The target, a helix-turn-helix transcriptional regulator from Clostridium: MLLGEKLLDLRKKEGLSQEDVADKLGVSRQTVSKWETGQTVPELAKVKLLSQLYNISYDYLIVEVILVEMLQALK

The starting binder, a nanobody (VHH): EVQLVESGGGLVQPGRSLTLSCAASGFTISGYVMGWYRQAPGKQRELVAAIYRDSSNYADSVKGRFTISRDNAKNSIYLQMNSLRPEDTALYYCAAYDLETLQAYWGQGTQVTVSS

In silico complex, binder last:
Amino acid sequence: MLLGEKLLDLRKKEGLSQEDVADKLGVSRQTVSKWETGQTVPELAKVKLLSQLYNISYDYLIVEVILVEMLQALK
Amino acid sequence: EVQLVESGGGLVQPGRSLTLSCAASGFTISGYVMGWYRQAPGKQRELVAAIYRDSSNYADSVKGRFTISRDNAKNSIYLQMNSLRPEDTALYYCAAYDLETLQAYWGQGTQVTVSS
């Protein structure tokens, strides 16, 4: 499962809208949408907040994010 | 100096198993996100598996067949590859990511070829 799809699934599991997440993390709803469509990758500070908000392990989520960053660094 | 040295690749028949090893030097792996990537000829390098502390993740194509593990005492990670398929044929790279500096380190790779 792609990182963006996983973030979308986690948000829906918590019953949150994109705007709910954006408000709690101090970002725009558009930023949340871009994460969930795979256009951008959340920065590490936001990964910690997302893990708390979605009630999942930071270590698990950071592994997902870093995998994407390492592939992008190859370019 | 940071080094990652992969070993354990080879030629195997479909359905068989291999274990890859990656020995790290110049840093302690417990503080890094460690991973295995692979690249087939003419294709882009892709994720296989990653591990950070006690958390691991896998590409969908290898879930249930591959297991990443870590041995901090040997400063090494491993990839147990079961039920190998021809499409698993690739050069397999060990990688390390430093969360503090955001620097990525790559090994030279070990070839895995799955063929009759």
């Amino acid at each position: 499962m792609l990182l963006g799809e996983k973030l979308l699934d986690l948000r829906k599991k918590e019953g949150l809208s994109q705007e709910d997440v954006a408000d709690k993390l101090g970002v725009s709803r558009q930023t949340v949408s871009k994460w969930e469509t795979g256009q951008t990758v959340p920065e590490l500070a936001k990964v910690k907040l997302l893990s708390q908000l979605y009630n999942i392990s930071y270590d698990y989520l950071i592994v997902e994010v870093i995998l994407v960053e390492m592939l992008q660094a190859l370019k | 100096e940071v080094q990652l040295v992969e070993s354990g690749g080879g030629l195997v028949q479909p359905g068989r198993s291999l274990t890859l090893s990656c020995a790290a030097s110049g840093f302690t792996i417990s503080g890094y996100v460690m991973g295995w990537y692979r690249q087939a000829p003419g294709k882009q390098r892709e994720l296989v598996a990653a591990i950070y502390r006690d958390s691991s993740n896998y590409a969908d194509s290898v879930k249930g067949r591959f297991t990443i593990s870590r041995d901090n005492a040997k400063n090494s990670i491993y990839l147990q590859m079961n039920s190998l398929r021809p499409e698993d044929t690739a050069l397999y790279y060990c990688a390390a990511y430093d969360l503090e500096t955001l620097q990525a380190y790559w090994g030279q790779g070990t070839q895995v070829t799955v063929s009759s």

The site is mostly helical. Target residues Leu44, Ile62, Val63, Ile66, Leu67, Met70, Leu71 and Leu74 offer a hydrophobic surface, accompanied by acidic Asp59 and Glu64. The nanobody meets it with all three CDR loops and part of its framework. Residues are numbered sequentially along each chain, not by an antibody scheme. All structures and effects on binding here come from a computer model's assessment of the interface, not from measurement.

Problem: Binder Ile29, in CDR1, has no consistent contact with the target. What does trimming it with Ile29Val do?

Solution: The mutant ranks about level with the starting design, which is retained. Valine also makes no lasting contact, so the missing carbon probably matters little to the interface.

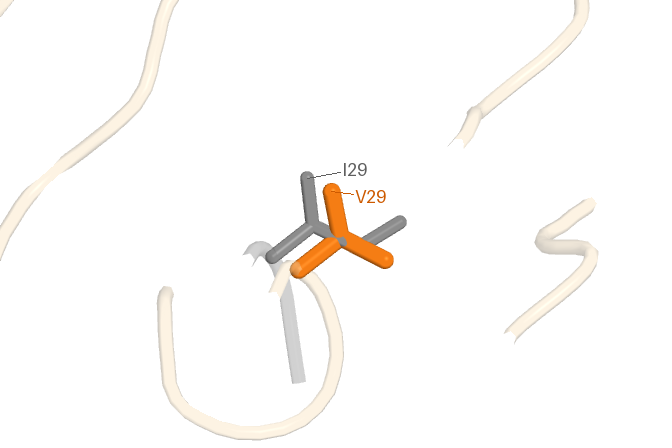
Ile29Val, with no target residue near enough to draw; close-ups show the old side chain in gray, the new one in orange and target residues in blue. Here and below, any dashes link polar atoms that lie close in one sampled model; the description keeps to bonds found in a majority of the models.

Problem: Binder Val33, also in CDR1, rests against target Ile66. How does Val33Leu fare?

Solution: It is predicted to impair binding. The model no longer places the nanobody with confidence. Leucine is still hydrophobic but reaches farther, which suggests that room beside Ile66 is limited.

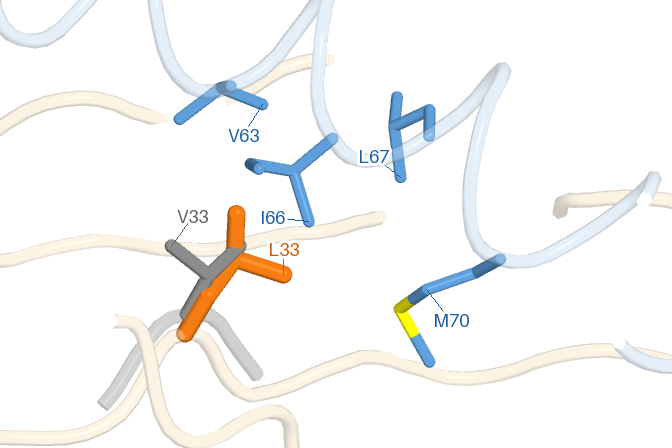
Val33Leu, with target Val63, Ile66, Leu67 and Met70.

Problem: The binder's CDR2 Tyr52 lies against target Asp59 and Ile62, and its CDR3 Leu99 against Ile62 and Ile66. What follows from Tyr52Asp/Leu99Ser?

Solution: This mutant underperforms in silico, and its binding geometry is uncertain. Two small polar side chains probably cover the isoleucines poorly, and the new aspartate may repel target Asp59. Either mutation could be responsible.

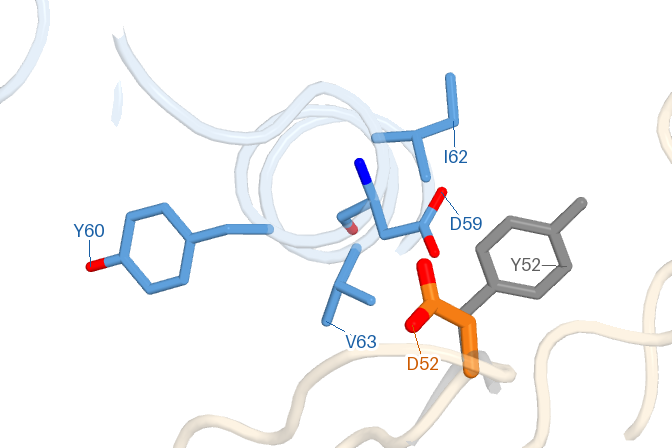
Tyr52Asp overlaid on the earlier design's pose, with target Asp59, Tyr60, Ile62 and Val63.

Problem: Binder Arg53, in CDR2, forms a salt bridge with target Asp59, while binder Tyr97, in CDR3, covers Ile66 and Met70. How does Arg53Tyr/Tyr97Met compare?

Solution: It is a poorer predicted binder. No reliable complex emerges to inspect, but losing the charge pair, the broad aromatic ring at position 97, or both could account for that.

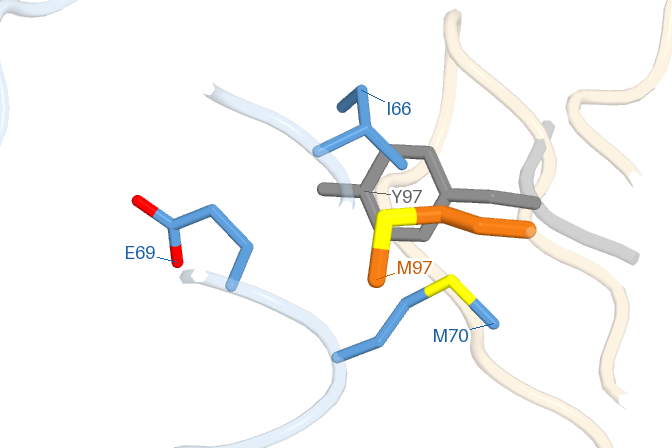
Tyr97Met, with target Ile66, Glu69 and Met70.

Problem: Binder Arg53 pairs with target Asp59, and binder Leu102, in CDR3, touches target Leu44. What if both become acidic, in Arg53Asp/Leu102Glu?

Solution: The pair is expected to hurt binding, and the nanobody's placement becomes doubtful. Replacing a salt bridge with two facing negative charges is a plausible cause, though this mutant does not separate the two mutations.

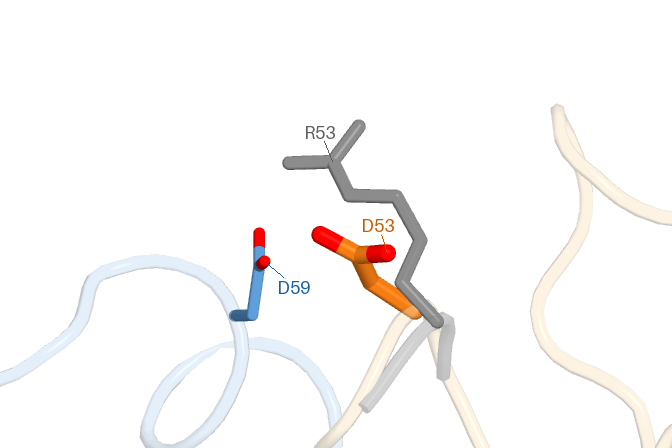
Arg53Asp, with target Asp59.

Problem: Binder Ser55, in CDR2, also sits against target Asp59. What is the effect of Ser55Lys?

Solution: The mutant ranks lower, so the starting sequence remains the best design so far. Lysine could in principle pair with the aspartate, but the model finds no convincing arrangement. Its long side chain may not fit where serine does.

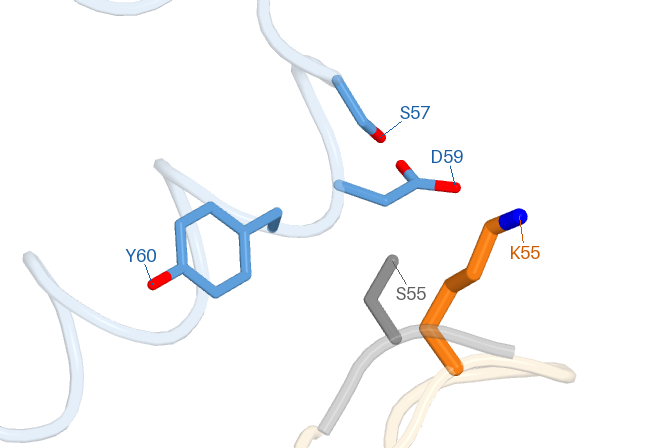
Ser55Lys, with target Ser57, Asp59 and Tyr60.

Problem: In the binder's CDR2, Tyr52 contacts target Asp59 and Ile62, while Asn57 hydrogen-bonds to target Glu64 and touches Leu67. What comes of Tyr52Phe/Asn57Arg?

Solution: It outperforms the starting design in silico and becomes the best design so far. Phe52 keeps the same partners without the hydroxyl. Arg57 forms a salt bridge with Glu64 and lies along target Val63, Glu64 and Leu67, although it also nears the like charge of target Lys6. A long side chain with a positive tip seems suited to this partly greasy, partly acidic spot, but neither mutation can be credited alone.

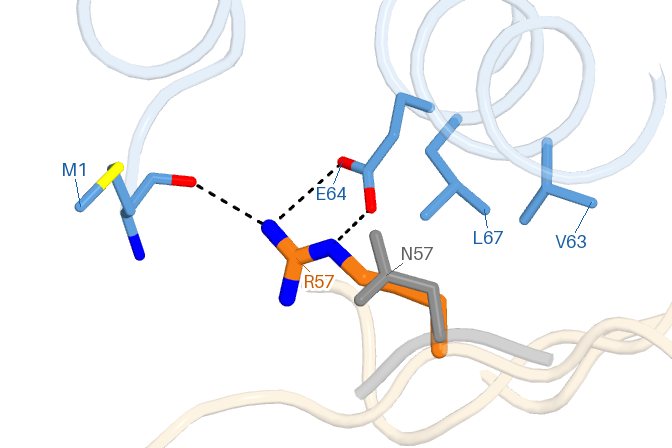
Asn57Arg, with target Met1, Val63, Glu64 and Leu67.

Problem: Binder Phe52 now meets target Asp59 and Ile62. What happens with a positive charge there, in Phe52Lys?

Solution: Predicted binding falls sharply, with no dependable bound structure. Any attraction to Asp59 apparently fails to make up for losing a flat, hydrophobic ring against Ile62.

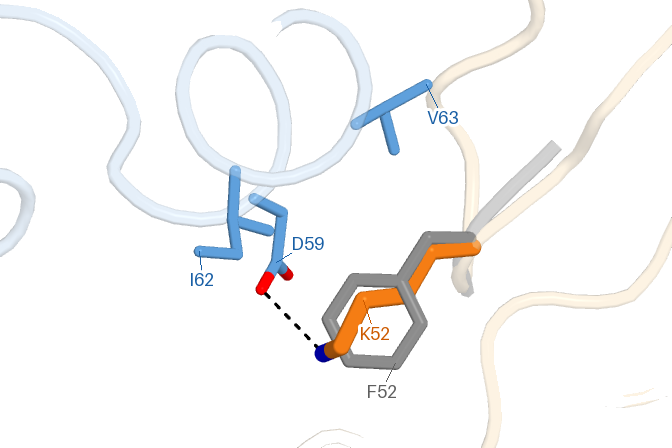
Phe52Lys, with target Asp59, Ile62 and Val63.

Problem: Binder Phe52 touches target Asp59 and Ile62, and binder Tyr97 touches Ile66 and Met70. Where does Phe52Tyr/Tyr97Leu rank?

Solution: Far lower, and the model is unsure how it docks. Tyrosine at 52 was compatible with the starting interface, which casts suspicion on losing the ring at 97. Still, the restored hydroxyl could also carry a cost.

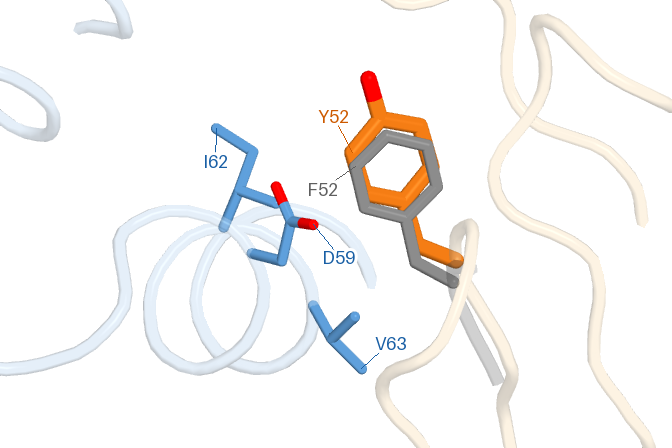
Phe52Tyr, with target Asp59, Ile62 and Val63.

Problem: Binder Val33 meets target Ile66, and binder Ala95, in CDR3, meets Met70. What does enlarging both with Val33Trp/Ala95Phe do?

Solution: It is predicted to impair binding severely. The complex is too uncertain to assign contacts. One or both rings probably crowd the target helix where small side chains had let it approach.

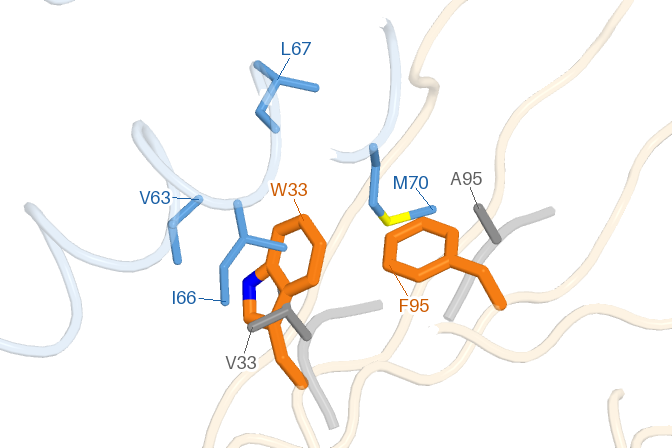
Val33Trp/Ala95Phe, with target Val63, Ile66, Leu67 and Met70.

Problem: Binder Arg53 still has its salt bridge to target Asp59. How does Arg53Ser perform on its own?

Solution: It underperforms in silico. Serine stays against Asp59 and hydrogen-bonds to it, but the salt bridge is gone. A neutral hydrogen bond appears to be an incomplete substitute for charge pairing here, in line with the earlier mutants that replaced this arginine.

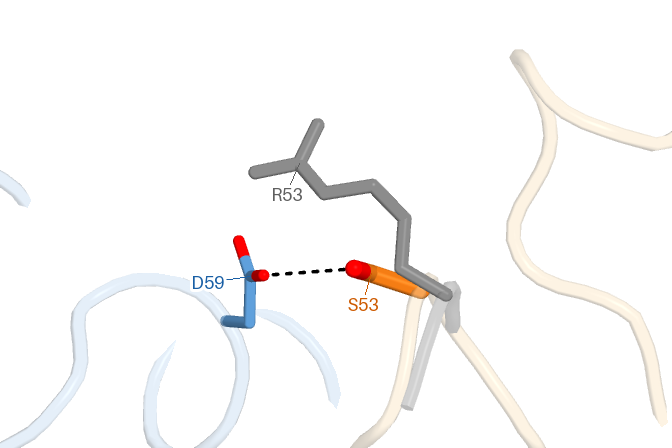
Arg53Ser, with target Asp59.

Problem: Binder Ala50, in CDR2, lies against target Leu67. What is the result of Ala50Trp?

Solution: The mutant is a much poorer predicted binder and cannot be placed reliably on the target. If a methyl group already reaches Leu67, there is probably no room for an indole ring, however well its hydrophobicity matches.

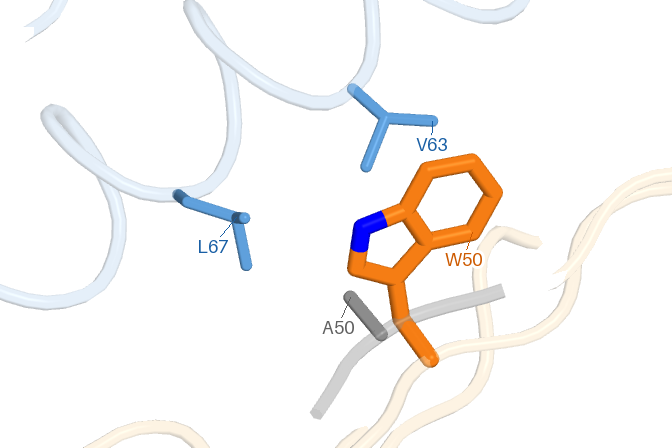
Ala50Trp, with target Val63 and Leu67.

Problem: Binder Asp54, in CDR2, makes no persistent target contact, while binder Leu102 touches target Leu44. How does Asp54Glu/Leu102Glu fare?

Solution: It ranks far higher, and both mutations join the best design so far. Glu54 still has no regular partner, and Glu102 keeps the contact with Leu44, presumably through the carbon part of its side chain. Binder Ala104 now reaches target Met70, while binder Ala50 and Ala95 lose touch with Leu67 and Met70, respectively. These shifts do not explain so large a gain or show which mutation supplies it. They leave room, however, for an inference: since Glu102 is acceptable here, Arg53Asp was probably the liability in Arg53Asp/Leu102Glu.

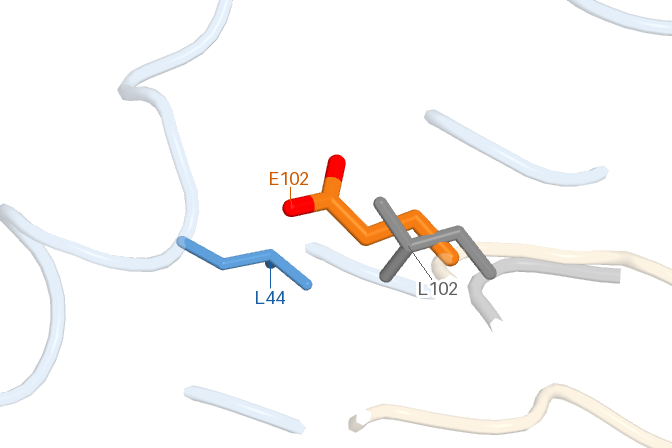
Leu102Glu, with target Leu44.

Problem: Binder Val33 continues to rest on target Ile66. What about Val33Asp, which is similar in size but charged?

Solution: It is expected to hurt binding badly, and no trustworthy bound arrangement is found. Burying a carboxylate against isoleucine would strip away its water without offering a polar partner, a likely reason for the drop.

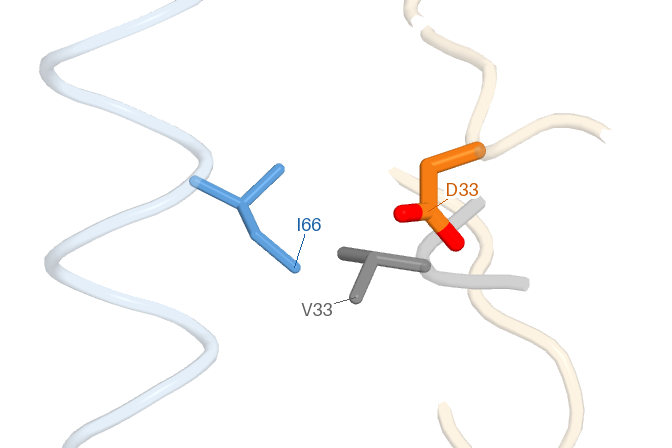
Val33Asp, with target Ile66.

Problem: Binder Ala104, in CDR3, contacts target Met70. What does Ala104Pro change?

Solution: It is predicted to improve binding and is carried into the best design so far. Proline keeps the Met70 contact. Elsewhere, binder Arg57 fits less closely against target Glu64 but retains the salt bridge. With no new partner gained, the benefit may come from the proline ring stiffening CDR3 in a suitable shape or fitting Met70 more snugly.

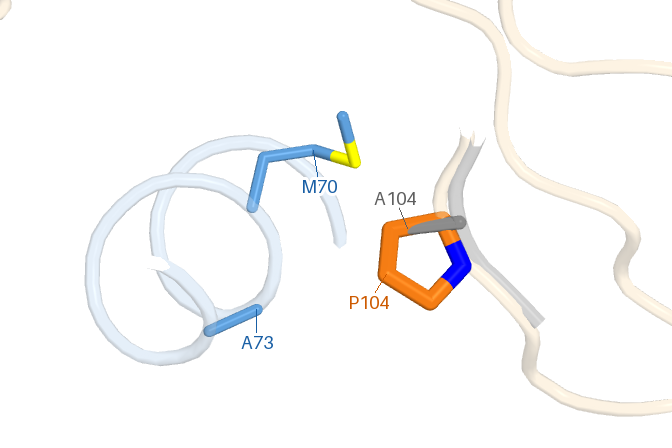
Ala104Pro, with target Met70 and Ala73.

Problem: Binder Val33 touches target Ile66, and binder Arg53 lies against Asp59 in a salt bridge. How does Val33Glu/Arg53Val compare?

Solution: It underperforms by a wide margin in silico. Both new side chains reach the same partners, but Glu33 brings a charge to a hydrophobic residue and Val53 offers no charge to an acidic one. Both mismatches probably contribute, in unknown shares.

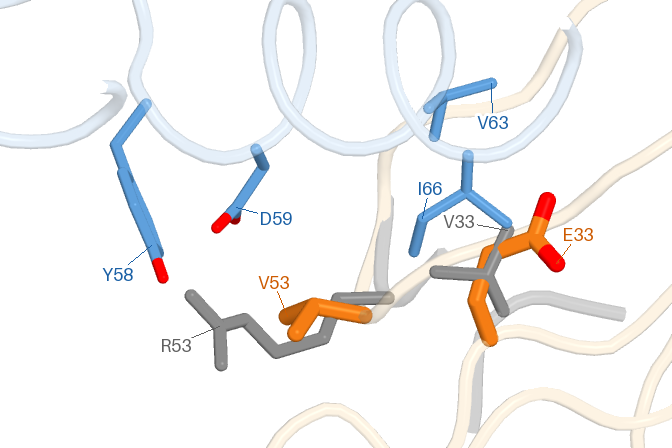
Val33Glu/Arg53Val, with target Tyr58, Asp59, Val63 and Ile66.

Problem: Binder Leu99 sits against target Ile62 and Ile66. What does the larger side chain of Leu99Trp do?

Solution: The mutant ranks far lower and is set aside. Tryptophan keeps both isoleucine contacts and adds target Leu44, but binder Tyr97 and Glu102 lose their own contacts with Leu44. Tyr97 picks up target Glu69, and the binder's framework Tyr37 parts from target Leu71. The bulky ring seems to gain its extra contact by displacing its neighbours.

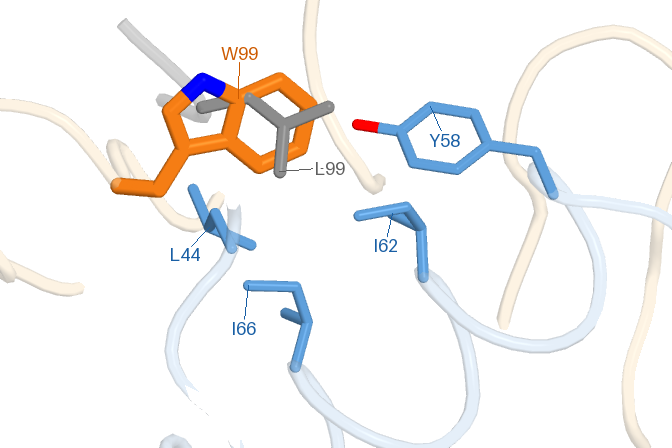
Leu99Trp, with target Leu44, Tyr58, Ile62 and Ile66.

The best design overall carries Tyr52Phe/Asp54Glu/Asn57Arg/Leu102Glu/Ala104Pro. It is a far better predicted binder than the starting nanobody, and its interface is modelled with confidence.

Its sequence: EVQLVESGGGLVQPGRSLTLSCAASGFTISGYVMGWYRQAPGKQRELVAAIFRESSRYADSVKGRFTISRDNAKNSIYLQMNSLRPEDTALYYCAAYDLETEQPYWGQGTQVTVSS

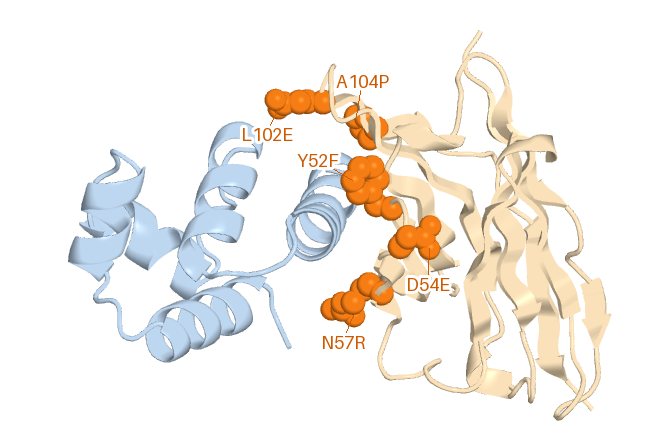
The whole final complex, with the target in pale blue, the binder in pale orange and side chains that differ from the start as orange spheres.

For this target, the predictions favor a closely fitted hydrophobic cover over the helical stretch from Ile62 to Leu74. On the binder, that means a compact, nonpolar Val33 against target Ile66, an aromatic ring at 52 against Ile62, and a medium-sized Leu99 across both. Binder Tyr97 spans target Leu44, Ile66 and Met70 and probably needs its ring, while proline at 104 is preferred to alanine beside Met70. The binder's framework Tyr37, Arg45, Leu47 and Trp106 complete the cover over target Leu67, Met70, Leu71 and Leu74, though no alternatives were tested there.

At the target's acidic residues, the predictions favor binder Arg53 for Asp59 and, in combination with Phe52, Arg57 for Glu64. They also favor glutamates at binder positions 54 and 102 as a pair, for reasons that remain unclear. They argue against added bulk at 33, 50, 99 and possibly 95, negative charge at 33, lysine at 52 or 55, and giving up the salt bridge at 53.